# Side-chain substitutions in a minibinder against an HsdM-like protein

The target was an HsdM-like protein from Rhodobacterales, possibly a single domain of it. The binder was a helical miniprotein of 73 residues. All structures and binding effects described here were computed, and none was measured.

Target sequence: MSIEKTLFSAADKMRGAMDPGEYKHVALGLLFLRYVSAAFEAKRLEFAKDELIDLEDPEEYQAESVFWVPEKARWNGLAANAKAHDIGVQVDDAMREIEKANPTLQGNPPGFSGIRP

Starting binder sequence: MSDDDIDELMKIPELFFKAVDMKRNGEKLSKEVKDEVKKGHERFKEIFKSGGADKMLNILGKIMEVIYEALMQ

Predicted starting complex, target first:
């Protein structure tokens, strides 16, 4: 079973056990994690062709507008450890790890300059 | 919550992701694509506001704003 099918299947199994707002958040989180991880892995393959690039340097990815994905937040790792009953927690943790690792995601969102507390 | 709302939340980010791929490949975004991205951004913000102050949803909003600003440069 593909990693993508594993993670979305876990979220589907929880649909009946979750309130609709919670399910929505998990499904969106999985969609974003799929995209962010895919972009990261594609860039990592590109970087692997250049022996001078440190594949573990977050700044290399961020300099090319690709979010750094910490190991705990990577799609493959998430699928290997996720279970239906804790997929929501796993998604929350992954999103927080990505936020923490990427300066552009810290603080107020871009475009909200001004009076936000 | 309706299944239509969930379907819409899944489509809007994919529109943005597709537009990002176009720009990465050197393609200039047409006015039509930019208009669709703007419409999707407004709709996403509307749905996002109805989600309250959830921390995960806040992070998703930040990601979408970063992507949106990059697309509309």
């Amino acid at each position: 079973m593909s990693i993508e099918k594993t993670l979305f299947s876990a979220a589907d199994k929880m649909r009946g056990a979750m309130d609709p707002g919670e399910y929505k958040h998990v499904a969106l989180g999985l969609l974003f994690l799929r995209y962010v991880s895919a972009a990261f892995e594609a860039k990592r393959l590109e970087f692997a062709k250049d022996e001078l690039i440190d594949l573990e340097d977050p700044e290399e990815y961020q300099a090319e507008s690709v979010f750094w994905v910490p190991e705990k937040a990577r799609w493959n790792g998430l699928a290997a450890n996720a279970k239906a009953h804790d997929i929501g927690v796993q998604v929350d943790d992954a999103m927080r790890e990505i936020e923490k690792a990427n300066p552009t995601l810290q603080g107020n969102p871009p475009g909200f300059s001004g009076i936000r507390p | 919550m309706s299944d239509d709302d969930i379907d819409e939340l899944m489509k809007i980010p994919e529109l943005f992701f597709k537009a990002v791929d176009m720009k990465r490949n050197g393609e200039k975004l047409s006015k039509e694509v930019k208009d669709e991205v703007k419409k999707g951004h407004e709709r996403f913000k509307e749905i996002f506001k109805s989600g309250g102050a959830d921390k995960m949803l806040n992070i998703l909003g930040k990601i979408m704003e970063v992507i949106y600003e990059a697309l509309m440069q």

The site was largely helical. Target Leu28, Leu31, Phe32, Tyr35, Phe67, Met95 and Leu105 formed a hydrophobic surface, with the charged Asp92, Arg96 and Glu99 alongside. The starting binder met it with its first and third helices. Each design was built on, and compared with, the best one so far, called the incumbent. All substitutions were in the binder.

## Design 1: p.Ile67Phe

In the prediction, p.Ile67Phe seemed to help binding. Ile67, on the binder's third helix, had only grazed target Tyr35, whereas phenylalanine packed against both Tyr35 and the target's own Phe67. The larger ring probably reached an aromatic patch that isoleucine could not fill. Binder Asp21 and Arg24 also gained hydrogen bonds to Tyr35, although binder Pro13 lost contact with target Leu31. This design became the incumbent.

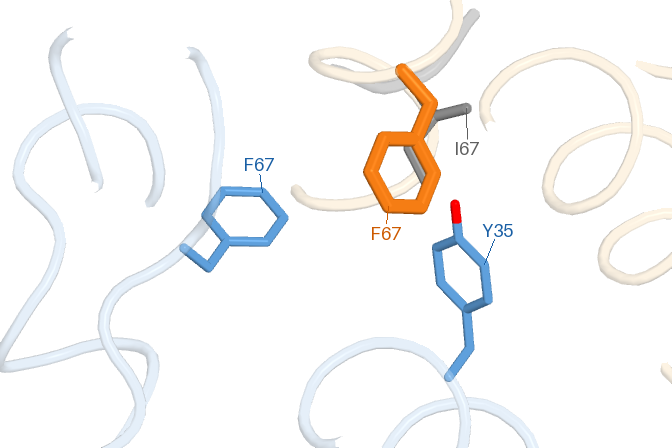
The p.Ile67Phe site with target Tyr35 and Phe67, showing the old side chain in gray, the new one in orange and target residues in blue. Here and below, any dashes link polar atoms that lie close in one sampled model; the description keeps to bonds found in a majority of the models.

## Design 2: p.Asp7Tyr/p.Arg24Val

Once p.Asp7Tyr/p.Arg24Val was made, the binder was predicted to grip the target far more loosely than the incumbent did. On the first helix, Asp7 had formed a salt bridge with target Lys24, and Arg24 had hydrogen-bonded to target Tyr35 and the backbone of Ser65. Tyrosine lacks the charge for the former role, and valine has no polar group for the latter. The complex could not be modelled with confidence, so neither explanation could be checked. The pair was discarded.

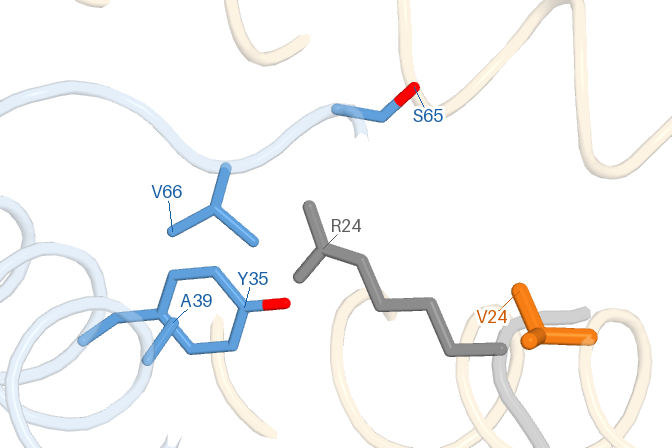
The p.Arg24Val site with target Tyr35, Ala39, Ser65 and Val66.

## Design 3: p.Phe17Leu/p.Lys62Arg

The pair p.Phe17Leu/p.Lys62Arg was expected to weaken binding severely. Phe17, on the first helix, had rested on target Leu31, Phe32 and Tyr35, but leucine reached only Tyr35. On the third helix, Arg62 retained lysine's salt bridge to target Glu99 and its contacts with Leu105, while losing Pro109 and the backbone hydrogen bond to Gly107. The binder also shifted on the site. Either substitution could have been responsible, and neither was kept.

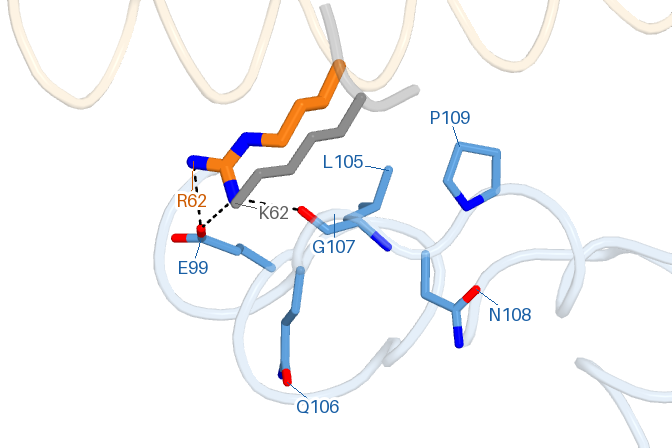
The p.Lys62Arg site with target Glu99, Leu105, Gln106, Gly107, Asn108 and Pro109.

## Design 4: p.Ile63Met

In the model, p.Ile63Met appeared inconsequential for binding. Ile63, on the third helix, had packed against target Phe32, Phe67 and Leu105. The longer methionine preserved these contacts and extended to Met95 and Ile98, while binder Glu65 lost contact with target Phe112. Isoleucine may already have filled this hydrophobic pocket adequately. The incumbent stood.

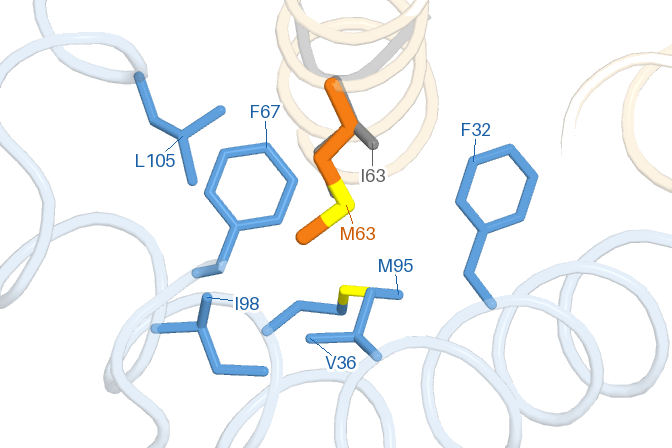
The p.Ile63Met site with target Phe32, Val36, Phe67, Met95, Ile98 and Leu105.

## Design 5: p.Phe48Met/p.Gly61Val

The p.Phe48Met/p.Gly61Val variant's affinity was estimated to be higher than the incumbent's. Phe48, on the second helix, had packed on target Phe112, whereas methionine only brushed Leu28. Gly61, on the third helix, had lain just within reach of target Pro109, and valine made no lasting contact. Elsewhere, binder Pro13 regained target Leu31 and binder Met56 gained Gly29, while binder Glu65 lost Phe112.

The new side chains' contacts did not explain the gain. Replacing glycine might have steadied the helix, or the pair might have changed how the helices settled. Both were carried forward.

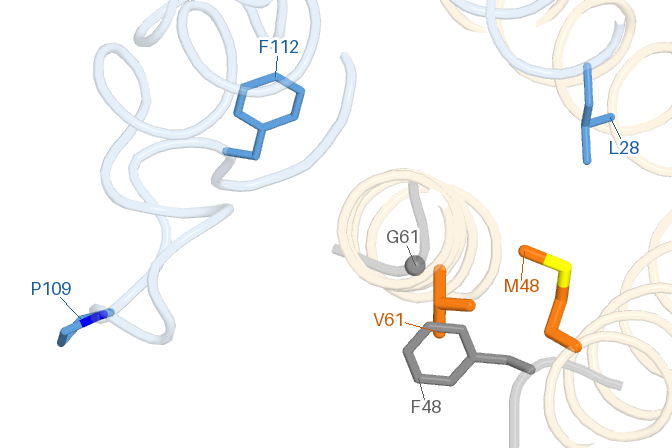
The p.Phe48Met and p.Gly61Val sites with target Leu28, Pro109 and Phe112.

## Design 6: p.Arg24Val/p.Met48Ala/p.Leu60Tyr

The combination p.Arg24Val/p.Met48Ala/p.Leu60Tyr seemed to hurt predicted binding badly. Val24 lost arginine's hydrogen bonds to target Tyr35 and Ser65 and its packing on Ile115, and binder Asp21 also let go of Tyr35. Ala48 gave up only a marginal contact. On the third helix, Tyr60 kept leucine's partners, target Leu28, Phe32 and Met95, and added Gly29. The lost polar contacts were a plausible cause, as was a bulky phenol in a hydrophobic site. None of the substitutions was retained.

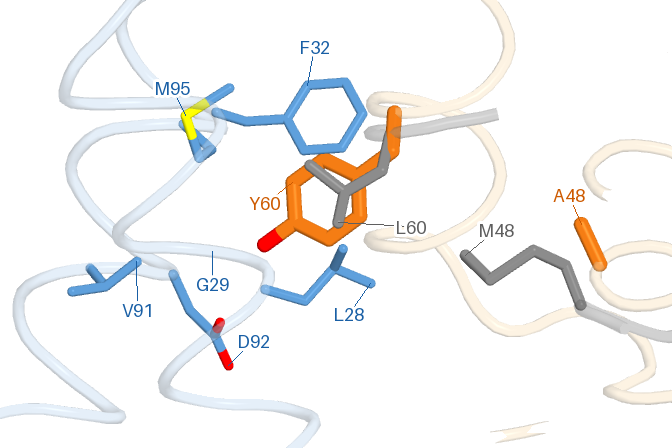
The p.Leu60Tyr and p.Met48Ala sites with target Leu28, Gly29, Phe32, Val91, Asp92 and Met95.

## Design 7: p.Leu60Gln/p.Val66Thr

With p.Leu60Gln/p.Val66Thr in place, the modelled binder held the target more loosely than the incumbent did. Gln60 still met target Leu28 and Phe32 but lost Met95. Further along the third helix, Thr66 kept valine's contact with target Phe67 but lost Phe112. Both substitutions put polar groups against hydrophobic surface, which probably outweighed a new salt bridge between binder Asp3 and target Arg15. The pair was dropped.

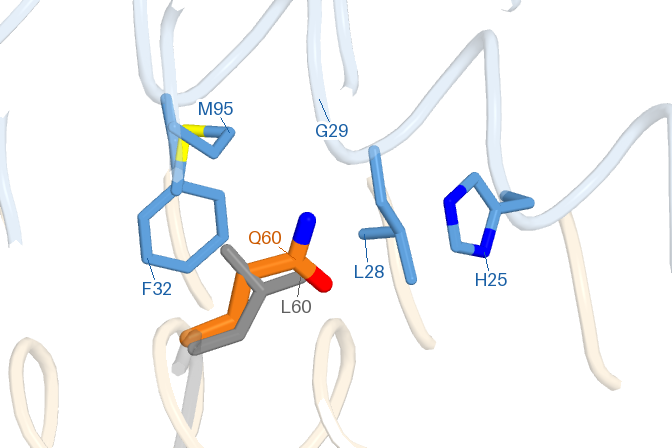
The p.Leu60Gln site with target His25, Leu28, Gly29, Phe32 and Met95.

## Design 8: p.Val66Leu/p.Phe67Glu

The substitutions p.Val66Leu/p.Phe67Glu were expected to weaken binding greatly. Binder Val66 and Phe67 had together covered target Tyr35, Phe67 and Phe112. The variant adopted a different pose, in which Leu66 had no stable partner and Glu67 lay on target Ala39. A carboxylate was probably a poor replacement for a ring in this aromatic patch, though the leucine might have contributed. The incumbent was unchanged.

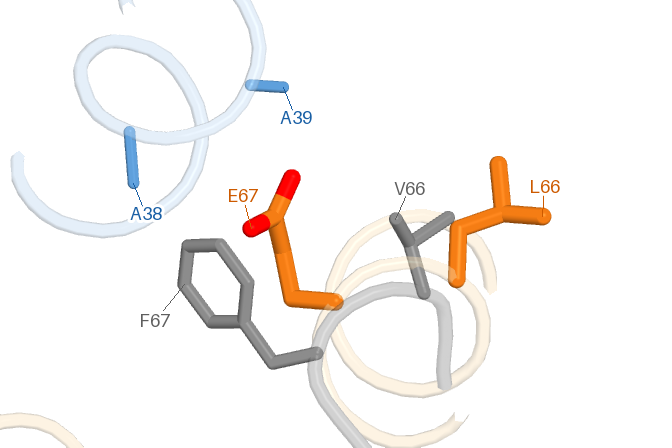
The p.Phe67Glu and p.Val66Leu sites with target Ala38 and Ala39, the old binder laid onto the new pose.

## Design 9: p.Asp3Leu/p.Phe17Trp/p.Gln73Arg

Computationally, p.Asp3Leu/p.Phe17Trp/p.Gln73Arg appeared highly detrimental to binding. Asp3 and Gln73, at opposite ends of the binder, had made only glancing contacts, whereas Phe17 had sat against target Leu31, Phe32 and Tyr35. Tryptophan might have been too bulky there. No reliable pose emerged, so this remained a conjecture, and the design was set aside.

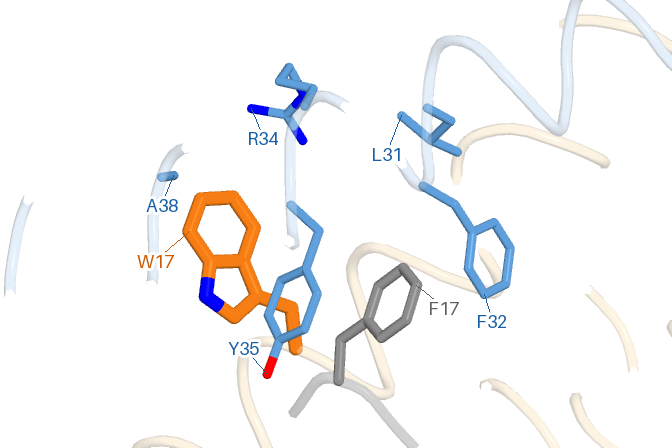
The p.Phe17Trp site with target Leu31, Phe32, Arg34, Tyr35 and Ala38.

## Design 10: p.Lys23Glu/p.Arg24Lys

The affinity of p.Lys23Glu/p.Arg24Lys was estimated to be much lower than the incumbent's. Both original first-helix residues had packed on target Ile115, and neither replacement did. Binder Lys24 only skimmed target Tyr35 and Ala39, without arginine's hydrogen bonds to Tyr35 and Ser65. Positive charge alone apparently could not replace the reach and bonding geometry of the guanidinium group, although the charge reversal next door might also have mattered. Neither substitution was kept.

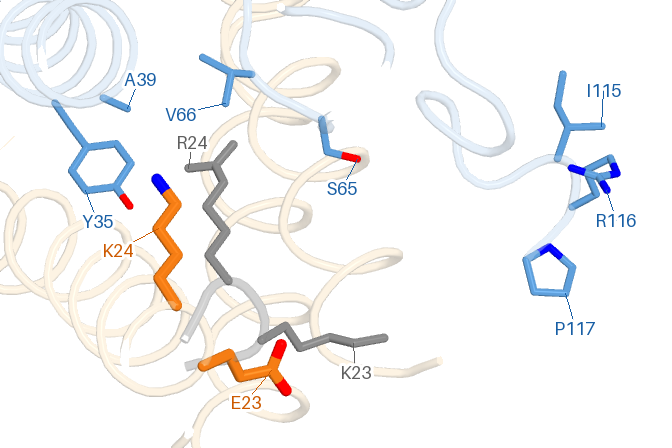
The p.Arg24Lys and p.Lys23Glu sites with target Tyr35, Ala39, Ser65, Val66, Ile115, Arg116 and Pro117.

## Design 11: p.Ala70Val/p.Leu71Val

The pair p.Ala70Val/p.Leu71Val seemed not to matter for predicted binding. Near the end of the third helix, position 70 exchanged packing on target Ile115 for a faint contact with Ser65. Position 71 had no regular partner before or after. Binder Glu14 also lost contact with target Leu31. These contacts were probably peripheral, and the incumbent stayed.

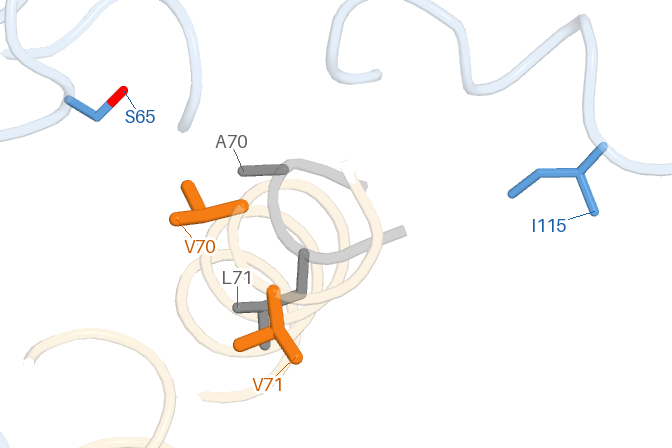
The p.Ala70Val and p.Leu71Val sites with target Ser65 and Ile115.

## Design 12: p.Pro13Ala/p.Val20His/p.Glu65Asp

Once p.Pro13Ala/p.Val20His/p.Glu65Asp was made, the binder was predicted to grip more tightly than the incumbent did. On the first helix, Val20 had packed on target Ile115. Histidine instead packed on Tyr35 and hydrogen-bonded to both Tyr35 and the Ser65 backbone. Ala13 kept proline's contact with target Phe32 but lost Leu31, and binder position 65 remained without a steady partner.

The neighbors rearranged. Binder Arg24 gave up its bond to target Ser65 and packed on Ala39, and binder Asp21 traded its earlier Tyr35 contacts for a backbone hydrogen bond. Binder Phe44 also reached target Phe32. Histidine's polar ring plausibly suited this edge of the site, and removing proline might have regularized the helix, but their effects could not be separated. This design became the incumbent.

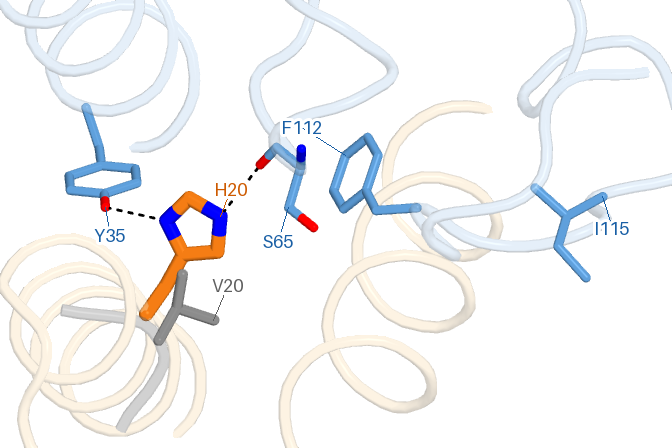
The p.Val20His site with target Tyr35, Ser65, Phe112 and Ile115.

## Design 13: p.Ile63Met

On the new incumbent, p.Ile63Met was expected to leave binding essentially as it was. Methionine again added target Met95 and Ile98 to isoleucine's contacts with Phe32, Phe67 and Leu105. This time no contact was lost elsewhere, which suggested that the extra reach itself offered little. Isoleucine was retained.

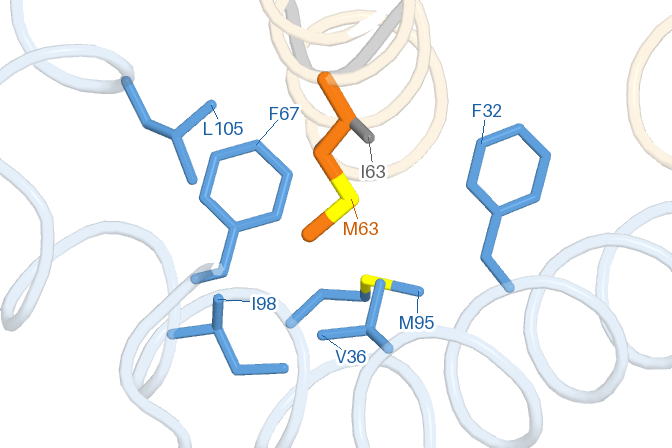
The p.Ile63Met site with target Phe32, Val36, Phe67, Met95, Ile98 and Leu105.

## Design 14: p.Met1Val/p.Arg24Lys/p.Glu69Asp

In the model, p.Met1Val/p.Arg24Lys/p.Glu69Asp appeared detrimental to binding. The terminal Val1 lost a slight contact with target His25, and position 69, on the third helix, had no steady partner in either form. Binder Lys24 lost arginine's packing on target Ala39. Nearby, binder His20 lost its bond to target Ser65, and binder Asp21 reverted to its earlier Tyr35 contacts. Arginine might have helped organize this polar cluster, though it was not tested alone. The design was rejected.

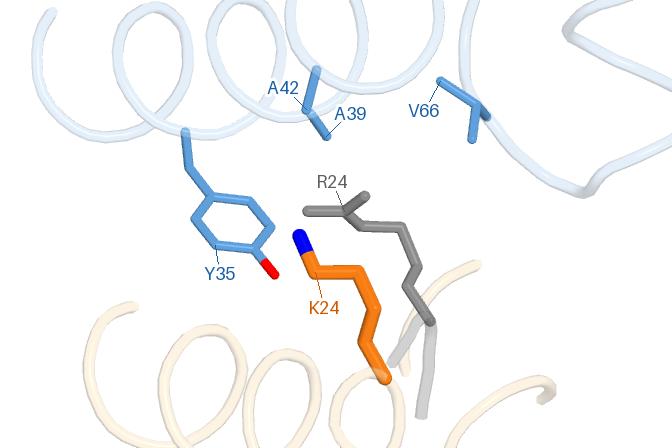
The p.Arg24Lys site with target Tyr35, Ala39, Ala42 and Val66.

## Design 15: p.Met56His/p.Glu69Ile

The p.Met56His/p.Glu69Ile variant's affinity was estimated to be close to the incumbent's. Met56, early in the third helix, had packed on target His25, Gly29 and Met95, whereas histidine lay against Asp92. Ile69 made no lasting contact, and binder Ile59 gained target Leu105. Position 56 bordered both polar and nonpolar surface, which might explain the tolerance. The incumbent stood.

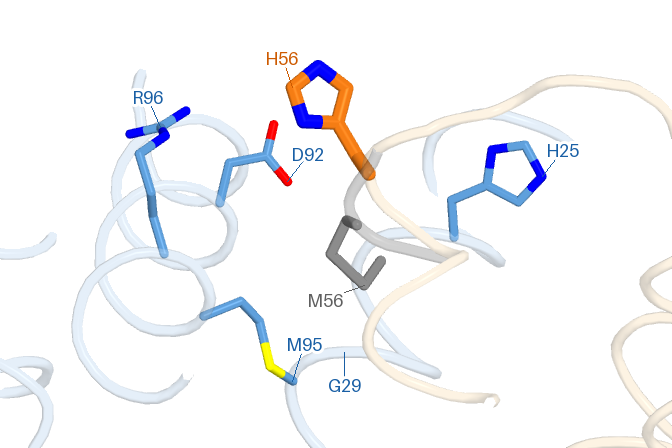
The p.Met56His site with target His25, Gly29, Asp92, Met95 and Arg96.

## Design 16: p.Lys55Arg/p.Met56Thr/p.Val66Thr

The set p.Lys55Arg/p.Met56Thr/p.Val66Thr seemed to make little difference to predicted binding. Lys55, on the third helix, had scarcely reached target Arg96 and Glu99. Arginine formed a salt bridge with Glu99 but also pressed against the like-charged Arg96. Thr56 kept target His25 and Met95, lost Gly29 and hydrogen-bonded to Asp92. Thr66 kept target Phe67 but lost Thr104 and Phe112, and the salt bridge from binder Asp7 to target Lys24 disappeared. Gains and losses might have cancelled, and nothing was carried forward.

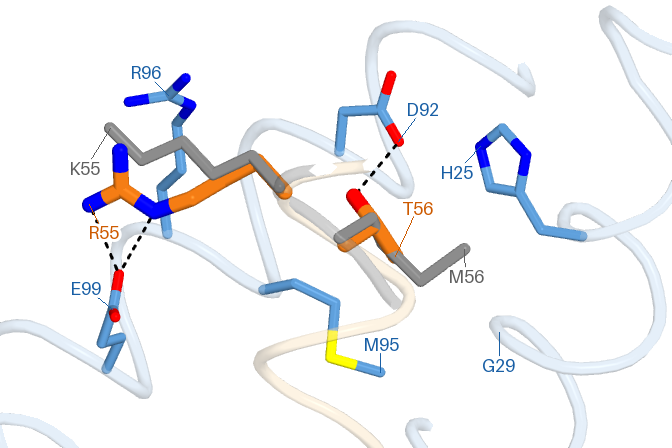
The p.Met56Thr and p.Lys55Arg sites with target His25, Gly29, Asp92, Met95, Arg96 and Glu99.

## Design 17: p.Lys55Arg/p.Leu60Gln

With p.Lys55Arg/p.Leu60Gln, the binder's computed grip was looser than the incumbent's. Arg55 again approached target Arg96, this time without a compensating salt bridge. Gln60 kept leucine's contacts with target Leu28 and Phe32 but lost Met95. Charge repulsion and a polar amide on hydrophobic surface were both possible costs. The pair was discarded.

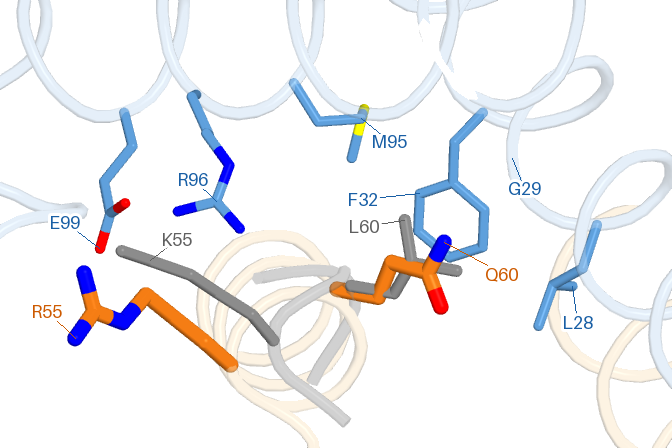
The p.Leu60Gln and p.Lys55Arg sites with target Leu28, Gly29, Phe32, Met95, Arg96 and Glu99.

## Design 18: p.Leu60Gln

On its own, p.Leu60Gln was expected to weaken binding. Glutamine touched target Leu28, Phe32 and Met95 just as leucine had, and binder Asp21 gained packing on target Tyr35, so lost contacts did not explain the result. More likely, burying an amide among nonpolar groups cost it hydrogen bonds to water that were not replaced. This substitution could also have accounted for the declines in designs 7 and 17. Leucine stayed.

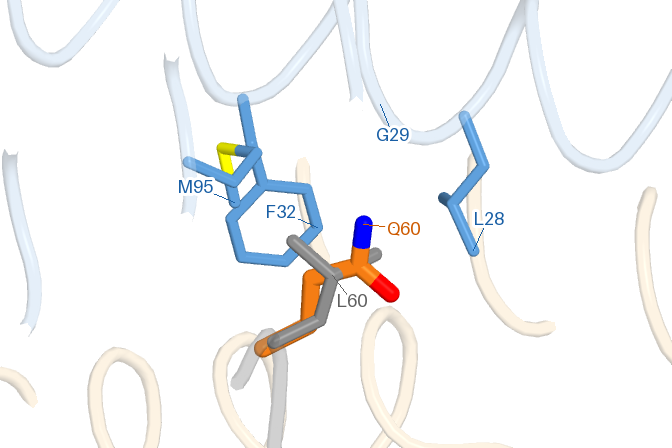
The p.Leu60Gln site with target Leu28, Gly29, Phe32 and Met95.

## Design 19: p.Phe17Ala/p.Glu69Ala

In the prediction, p.Phe17Ala/p.Glu69Ala appeared strongly detrimental to binding. Ala17 kept target Tyr35 but lost Leu31 and Phe32. The pose shifted, pulling binder Met10 off target Ala27 and Leu28 and breaking the salt bridge from binder Asp7 to target Lys24. Position 69 had no steady contact and had accepted isoleucine in design 15, making the missing ring the likelier cause. Neither substitution was kept.

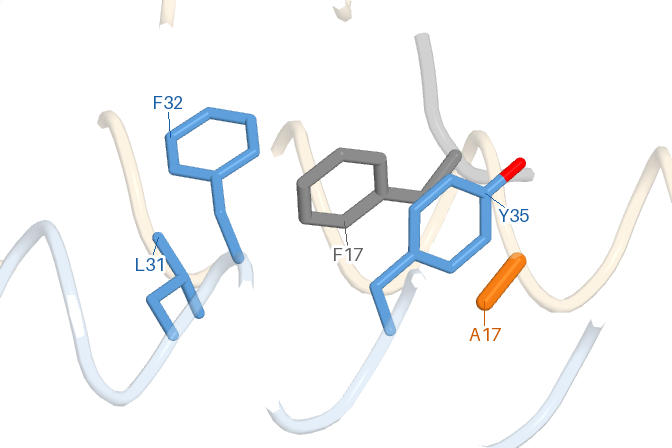
The p.Phe17Ala site with target Leu31, Phe32 and Tyr35.

## The best design and what the target favored

Design 12 was the best overall, carrying p.Pro13Ala/p.Val20His/p.Phe48Met/p.Gly61Val/p.Glu65Asp/p.Ile67Phe. It was predicted to bind far better than the starting binder, with a confidently modelled interface.

Final binder sequence: MSDDDIDELMKIAELFFKAHDMKRNGEKLSKEVKDEVKKGHERFKEIMKSGGADKMLNILVKIMDVFYEALMQ

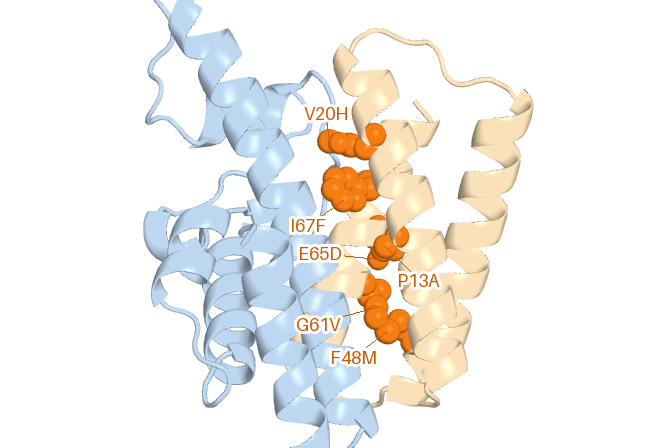
The whole final complex, with the target in pale blue, the binder in pale orange and side chains that differ from the start as orange spheres.

The predictions favored hydrophobic side chains of the right size across the center of the site. Binder Phe67, against target Tyr35 and Phe67, was the only gain traced to a single substitution. Binder Leu60 suited target Leu28, Phe32 and Met95, and position 63 accepted isoleucine or methionine. Phenylalanine was favored at position 17, over target Leu31, Phe32 and Tyr35. Smaller and larger replacements there all accompanied large predicted losses, though always alongside other substitutions.

At the edges, the predictions favored binder His20 and Arg24 near target Tyr35, Ser65 and Ala39, again on evidence from combined substitutions. The best model also kept salt bridges from binder Asp7 to target Lys24 and from binder Lys62 to target Glu99, neither tested in isolation. Binder positions 56 and 69 to 71 appeared more tolerant. The predictions argued against a polar side chain at 60, a negative charge at 67, resizing Phe17, and shortening Arg24, even to lysine.